Student: The target is a putative transcriptional regulator from Bacteroides.

Its sequence: MLTTTVHRHWYAVYVRHNTEFRVESWLREQGIEIYLPVQDVYREHAGKRIKVTKPVISGMLFVCLSRPELTIVEHAPNVHHFFSKRGTNAPLIIPDQQMADFRFMVDLSDTSILMVNEPIAPGTMVTVAKGSMQGIRGEMVKYESKYYIAVRLQELGCALVSVPVSYVRRG

The starting minibinder: MTEREELIAEMRKYIRLAEEVSERYGIDGGDYLSQIRILLERAERRRSRQFDSLADTFRRVKAFFARRVEEELQ

Predicted starting complex, target first:
């Protein structure tokens, strides 16, 4: 007896500004596998510094979908559309390894992640081997005269984080 | 018990285990333990259902620590 394996892919979805957490909740209730990248930032509130969790990319979240599930997401409240592959109307597929490296960067970074949608020349693959951000993996790149570790997300762009160069190793 | 509560319990249990292993064998796991404690704080504080992301990251940090232990004991 043969079992059918459903192929699932990661996609990026534009959502209405300031609805990211609401859309996340709605999609999870539908059984959709979703990733909303967030980081903690500090705000002043009534004279206190408080931690606030906010989206890394305003108006965007990621979903891991089979083909039938694309329709569910397309019709979800507050969802605009999928990010398209360059030159097409087809949704851009993000490789699993890129998503995994991005998640680790977001979860392990203790500094703000810079999202860049302009071209960045390829760099050598490195891993943070020392310090509070060890385990982050990406390309060592130069952007605006500074060195960063970059995770590529296909045509969507690059996520950059600053780490001391002495903390990284090739590979 | 919810998936979030299970993850939190697993993180707490693993921190205790990692502390015991590090002390017993003289292994410096300080950076990995700090990372796990940060993930635990996030799991306890955040109300969003992002435990799948934290669970994957926790698994990765555990693998790094386990590899470090293997290297130190060889």
């Amino acid at each position: 007896m043969l079992t059918t394996t459903v192929h699932r892919h990661w996609y990026a979805v534009y959502v209405r500004h300031n609805t990211e957490f609401r859309v996340e909740s709605w999609l999870r209730e539908q059984g959709i596998e979703i990733y909303l990248p967030v980081q903690d930032v500090y705000r002043e509130h009534a004279g206190k510094r408080i931690k606030v969790t906010k989206p890394v990319i305003s108006g965007m979240l990621f979903v891991c979908l089979s083909r039938p599930e694309l329709t569910i997401v397309e019709h979800a409240p507050n969802v605009h559309h999928f990010f398209s592959k360059r030159g097409t109307n087809a949704p851009l597929i993000i490789p699993d390894q890129q998503m995994a490296d991005f998640r680790f960067m977001v979860d392990l970074s203790d500094t703000s992640i810079l999202m860049v949608n302009e071209p960045i020349a390829p760099g050598t693959m490195v891993t943070v081997a020392k310090g509070s951000m060890q385990g982050i993996r990406g390309e060592m790149v130069k952007y605006e005269s500074k060195y960063y570790i970059a995770v590529r997300l296909q045509e969507l762009g690059c996520a950059l984080v600053s780490v001391p160069v002495s903390y990284v190793r090739r590979g | 018990m919810t998936e979030r509560e299970e993850l939190i319990a697993e993180m707490r249990k693993y921190i205790r285990l990692a502390e015991e292993v590090s002390e017993r064998y003289g292994i410096d796991g300080g950076d990995y333990l700090s990372q796990i404690r940060i993930l635990l704080e996030r799991a306890e504080r955040r109300r969003s259902r992002q435990f799948d992301s934290l669970a994957d990251t926790f698994r990765r940090v555990k693998a790094f620590f386990a590899r470090r232990v293997e290297e130190e004991l060889q």

Tutor: Every structure here, and every verdict on binding, is computed rather than measured.

Student: What does D31I/R46Q do?

Tutor: Binder Asp31, in helix 2, hydrogen-bonds to the backbone of target Gly131, while loop residue Arg46 forms a salt bridge with target Asp40. The modelled interaction gets much weaker, with no reliable placement of the binder. Either lost polar contact could be responsible.

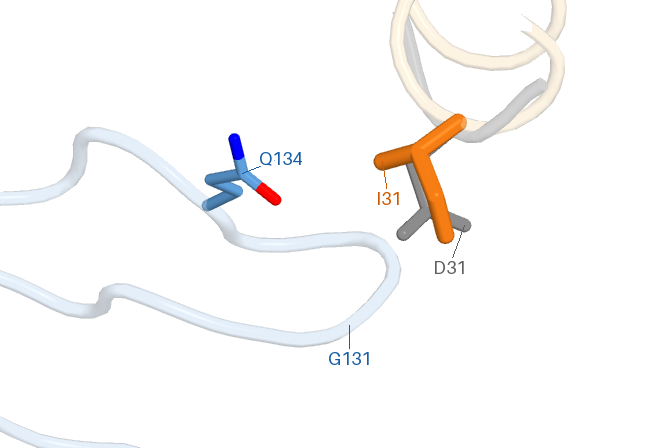
D31I beside target Gly131 and Gln134, with the old side chain gray, the new one orange and target residues blue. In every panel, a dashed line is a polar contact in that particular model; a bond that most other predictions lack is treated as absent in the text.

Student: And R60V?

Tutor: Arg60, in binder helix 3, lies against target Phe104. This substitution greatly weakens the modelled interaction and leaves the pose uncertain. Valine may be too short to cover the ring, and it suits helices poorly.

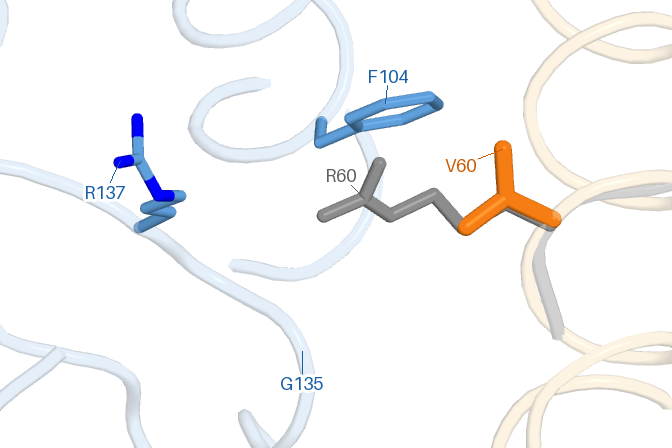
R60V laid onto the earlier pose, near target Phe104, Gly135 and Arg137.

Student: What about R46Y/Q50F?

Tutor: In the binder's loop, Arg46 pairs with target Asp40 and Gln50 touches target Val38. The modelled interaction is far weaker, and no dependable pose emerges. Losing the charge or crowding the loop with rings might explain it.

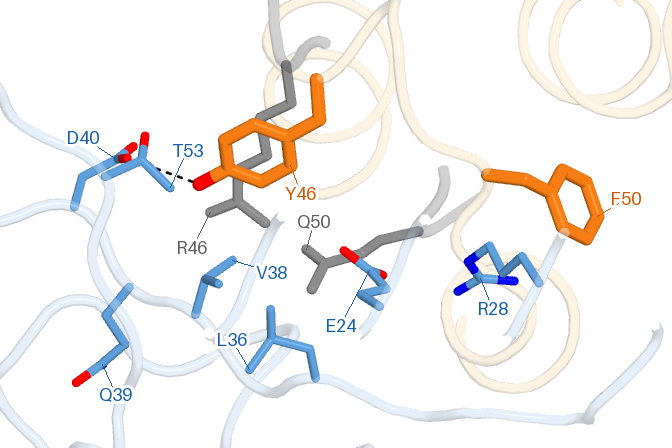
R46Y/Q50F with target Val38, Asp40 and their neighbors.

Student: How does R46K/R60Y fare?

Tutor: It replaces the arginines facing target Asp40 and Phe104. Again the modelled interaction weakens sharply, without a trustworthy pose. Keeping a positive charge at 46 is not enough in this pair, though the damage could come from Tyr60.

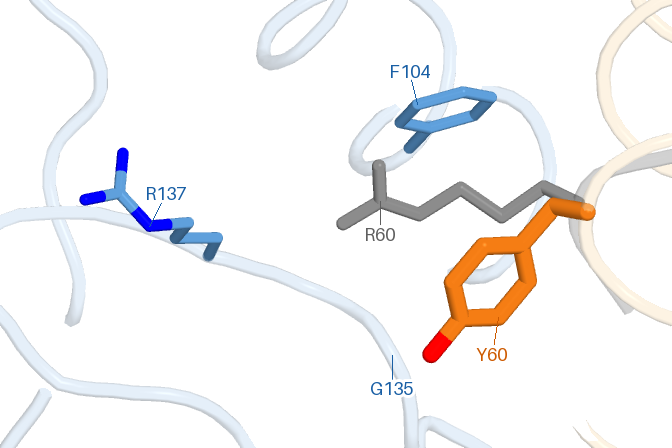
R60Y laid onto the earlier pose, near target Phe104, Gly135 and Arg137.

Student: What happens with D31R?

Tutor: Binder Asp31 both touches and hydrogen-bonds to target Gly131. The modelled interaction gets weaker. Arg31 rests against target Gln134 instead, and binder Gln35 loses its bond to the backbone of target Ser132. New contacts with target Asp107, Leu108 and Ser109 apparently cannot make up for those losses.

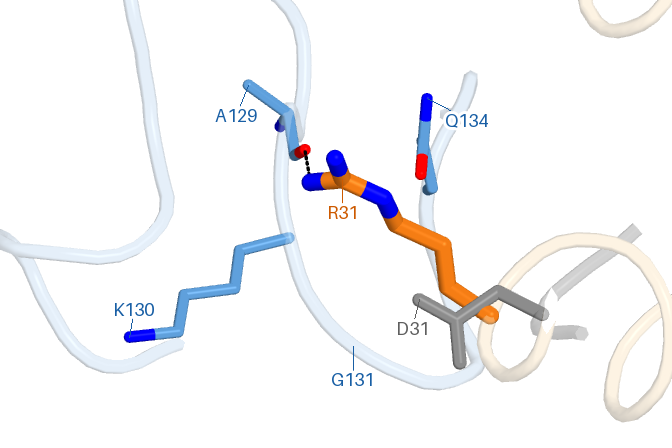
D31R near target Lys130, Gly131 and Gln134.

Student: And Q35N?

Tutor: Gln35, in binder helix 2, touches target Leu108 and bonds to the backbones of target Ser132 and Gln134. The result is a weaker modelled interaction. Asn35 keeps the other contacts but misses Ser132, probably because its side chain is one carbon shorter.

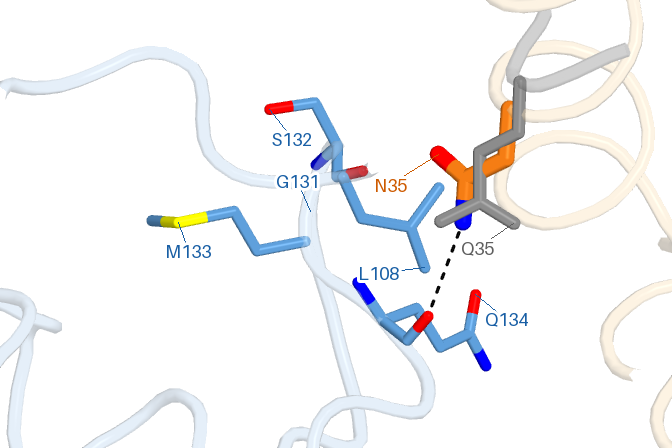
Q35N among target Leu108, Ser132 and Gln134.

Student: What comes of R45Y/D52Y?

Tutor: Binder Arg45, in helix 2, pairs with target Asp40 and bonds to Thr53, but sits near the target's positive Lys51. Binder Asp52, in helix 3, pairs with target Arg28. The modelled interaction is about unchanged, so the starting design remains the current lead. Tyr45 lies against Asp40 and Lys51, bonding to the latter's backbone, and Tyr52 meets Arg28. Packing and reduced repulsion may offset the lost salt bridges.

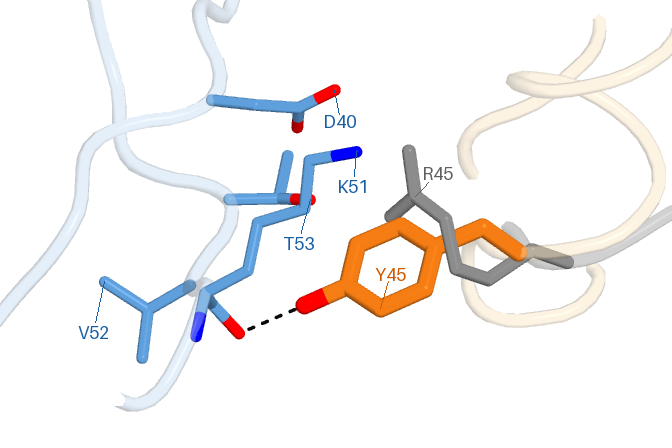
R45Y with target Asp40, Lys51 and Thr53.

Student: What does L54Q do?

Tutor: Leu54, in binder helix 3, only grazes target Asp107. The modelled interaction gets much stronger, and this becomes the current lead. Gln54 also hardly reaches Asp107, so the contacts don't explain the gain. Perhaps a polar group is more comfortable than leucine beside that charge.

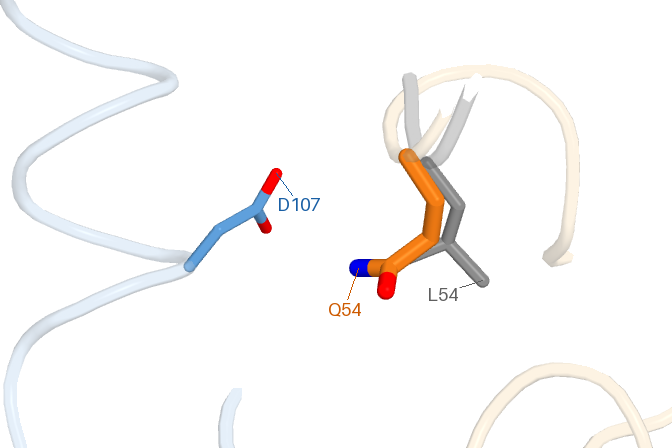
L54Q beside target Asp107.

Student: How about R42K/F64M?

Tutor: Binder Arg42, in helix 2, bonds to the backbone of target Asp107, and Phe64, in helix 3, touches target Thr127 and Gly135. The modelled interaction strengthens, and both substitutions join the current lead. Lys42 bonds to the backbones of target Val106, Asp107 and Ser109, while Met64 meets target Gln134 and Gly135. Binder Leu39 also settles against target Asp107 and Leu108. Lysine's compact charged tip may suit that cluster of carbonyls, but neither substitution is tested alone.

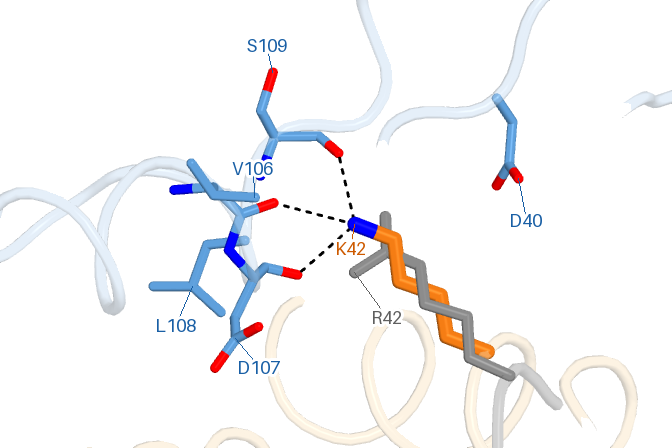
R42K with target Val106, Asp107, Leu108 and Ser109.

Student: And E41L/R60Y?

Tutor: Binder Glu41, in helix 2, pairs with target Lys51 while lying near the like-charged Asp40. Binder Arg60 now pairs with target Asp101 besides covering Phe104. The modelled interaction becomes far weaker, with no credible pose. Losing those salt bridges may matter, though the two effects cannot be separated.

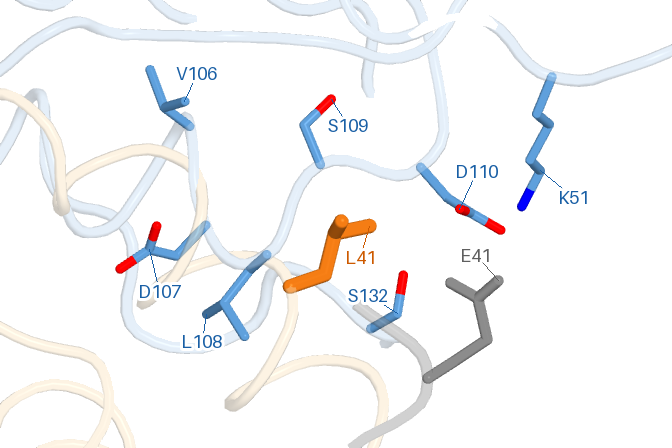
E41L laid onto the earlier pose, with target Lys51, Asp107 and nearby residues.

Student: What happens with Q54Y?

Tutor: Binder Gln54 makes only glancing contact with target Asp107. A stronger modelled interaction makes this the current lead. Tyr54 presses against Asp107, plausibly because its ring offers more surface while retaining a polar tip. The gain comes even though binder Asp56 and Arg60 lose their salt bridges to target Arg103 and Asp101.

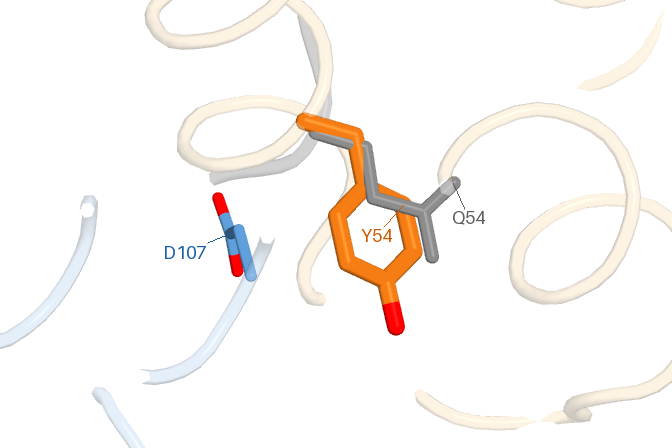
Q54Y beside target Asp107.

Student: What about Y32P/R46Y?

Tutor: Binder Tyr32, in helix 2, leans on target Gln134. Binder Arg46 pairs with target Asp40 and now touches Val38 and Thr53 there too. The modelled interaction gets much weaker. Pro32 scarcely reaches Gln134, and Tyr46 keeps the packing but lacks the salt bridge. Proline may also distort the helix.

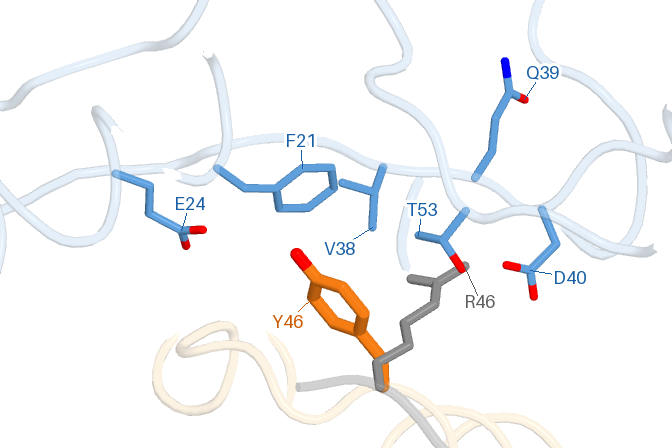
R46Y with target Val38, Asp40 and Thr53.

Student: How does Q50N turn out?

Tutor: In the current lead, loop residue Gln50 bonds to the backbone of target Leu36. The modelled interaction holds about steady, and the substitution is not kept. Asn50 retains that bond and touches target Tyr35, while binder Arg49 gains a salt bridge with target Glu24 but loses its bond to Arg28. The loop seems to trade comparable contacts.

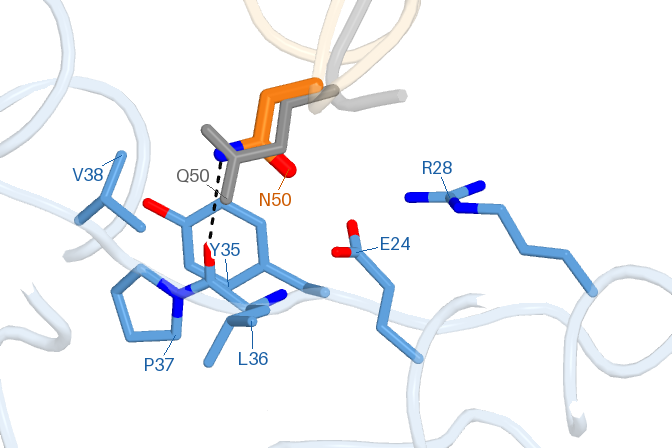
Q50N near target Tyr35, Leu36 and Val38.

Student: And D31L?

Tutor: Binder Asp31 still bonds to the backbone of target Gly131. With leucine, the modelled interaction weakens. Leu31 touches Gly131 but its side chain cannot hydrogen-bond, suggesting that contact alone is insufficient here.

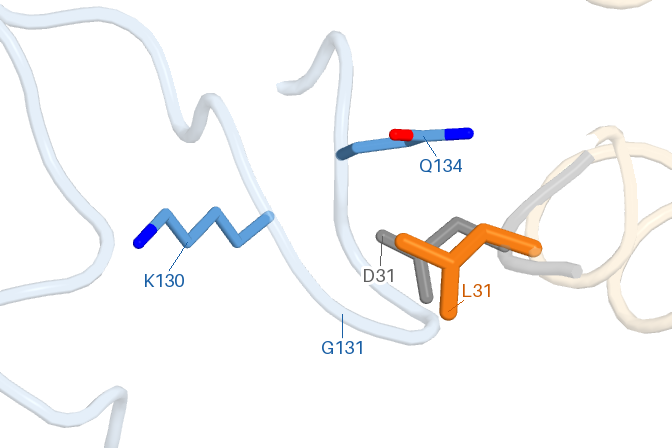
D31L near target Lys130, Gly131 and Gln134.

Student: What does E71R do?

Tutor: Glu71, in binder helix 3, has no lasting contact with the target. The modelled interaction stays much the same, and the current lead stands. Arg71 finds no steady partner either, so the charge reversal is probably too remote to matter.

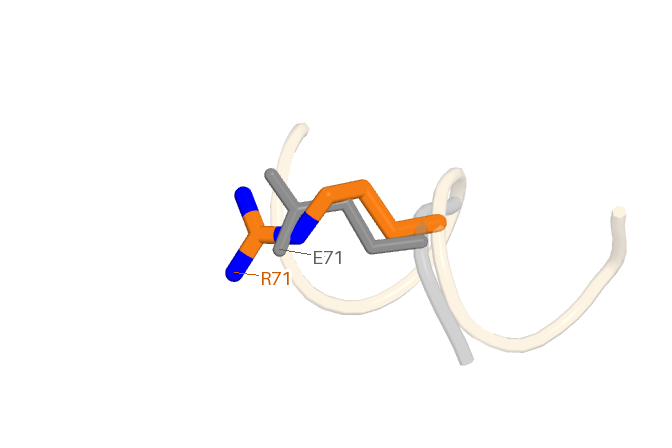
E71R, with no target residue close enough to be drawn.

Student: How about R46Y/D52P?

Tutor: Binder Arg46 meets target Val38, Thr53 and Asp40, whereas binder Asp52 now lacks a steady partner. The modelled interaction gets weaker. Tyr46 keeps the packing but exchanges the Asp40 salt bridge for a hydrogen bond, and Pro52 just brushes target Arg28. The lost charge pairing is a plausible cause, though proline may contribute.

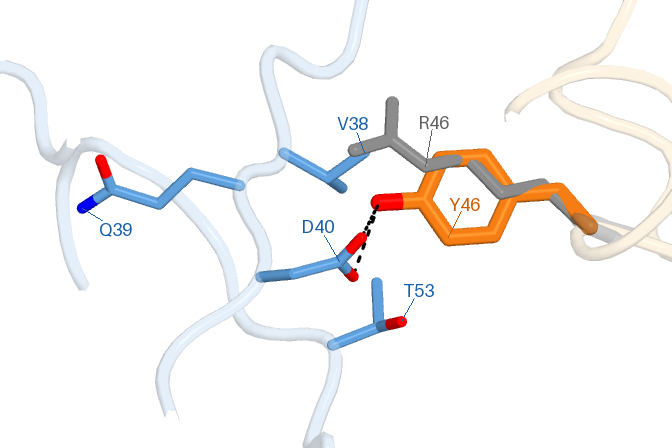
R46Y beside target Val38, Gln39, Asp40 and Thr53.

Student: Which design is best overall?

Tutor: The one carrying R42K/L54Y/F64M, whose modelled interaction is much stronger than the starting design's.

Its sequence: MTEREELIAEMRKYIRLAEEVSERYGIDGGDYLSQIRILLEKAERRRSRQFDSYADTFRRVKAMFARRVEEELQ

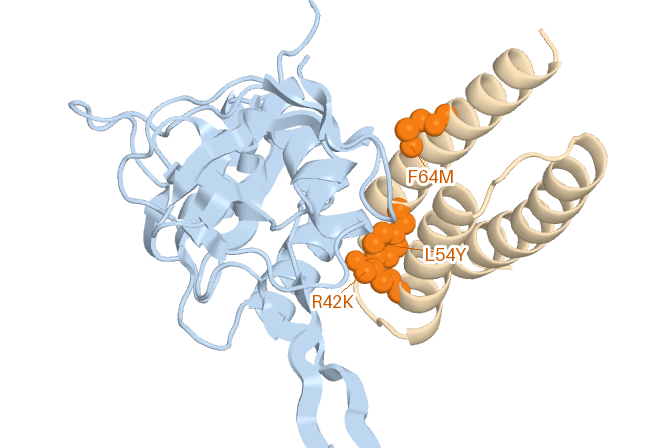
The final complex, with the target pale blue, the binder pale orange and side chains that differ from the start as orange spheres.

Student: So what does this target want from a binder?

Tutor: The predictions favor polar side chains that reach the target's exposed backbone: binder Asp31 for target Gly131, and Gln35 for target Ser132 and Gln134. Binder Lys42, facing the backbone from target Val106 to Ser109, is favored together with Met64. At binder position 54, beside target Asp107, tyrosine does best, then glutamine, then leucine.

They also favor keeping binder Arg60 against target Phe104 and probably Arg46 against target Asp40, although position 46 is never changed alone. Binder positions 50 and 71, and 45 with 52, tolerate some change. The substitutions to avoid are hydrophobic or positive residues at 31, a shorter amide at 35, valine at 60 and, less certainly, tyrosine at 46 or 60 and proline in the helices.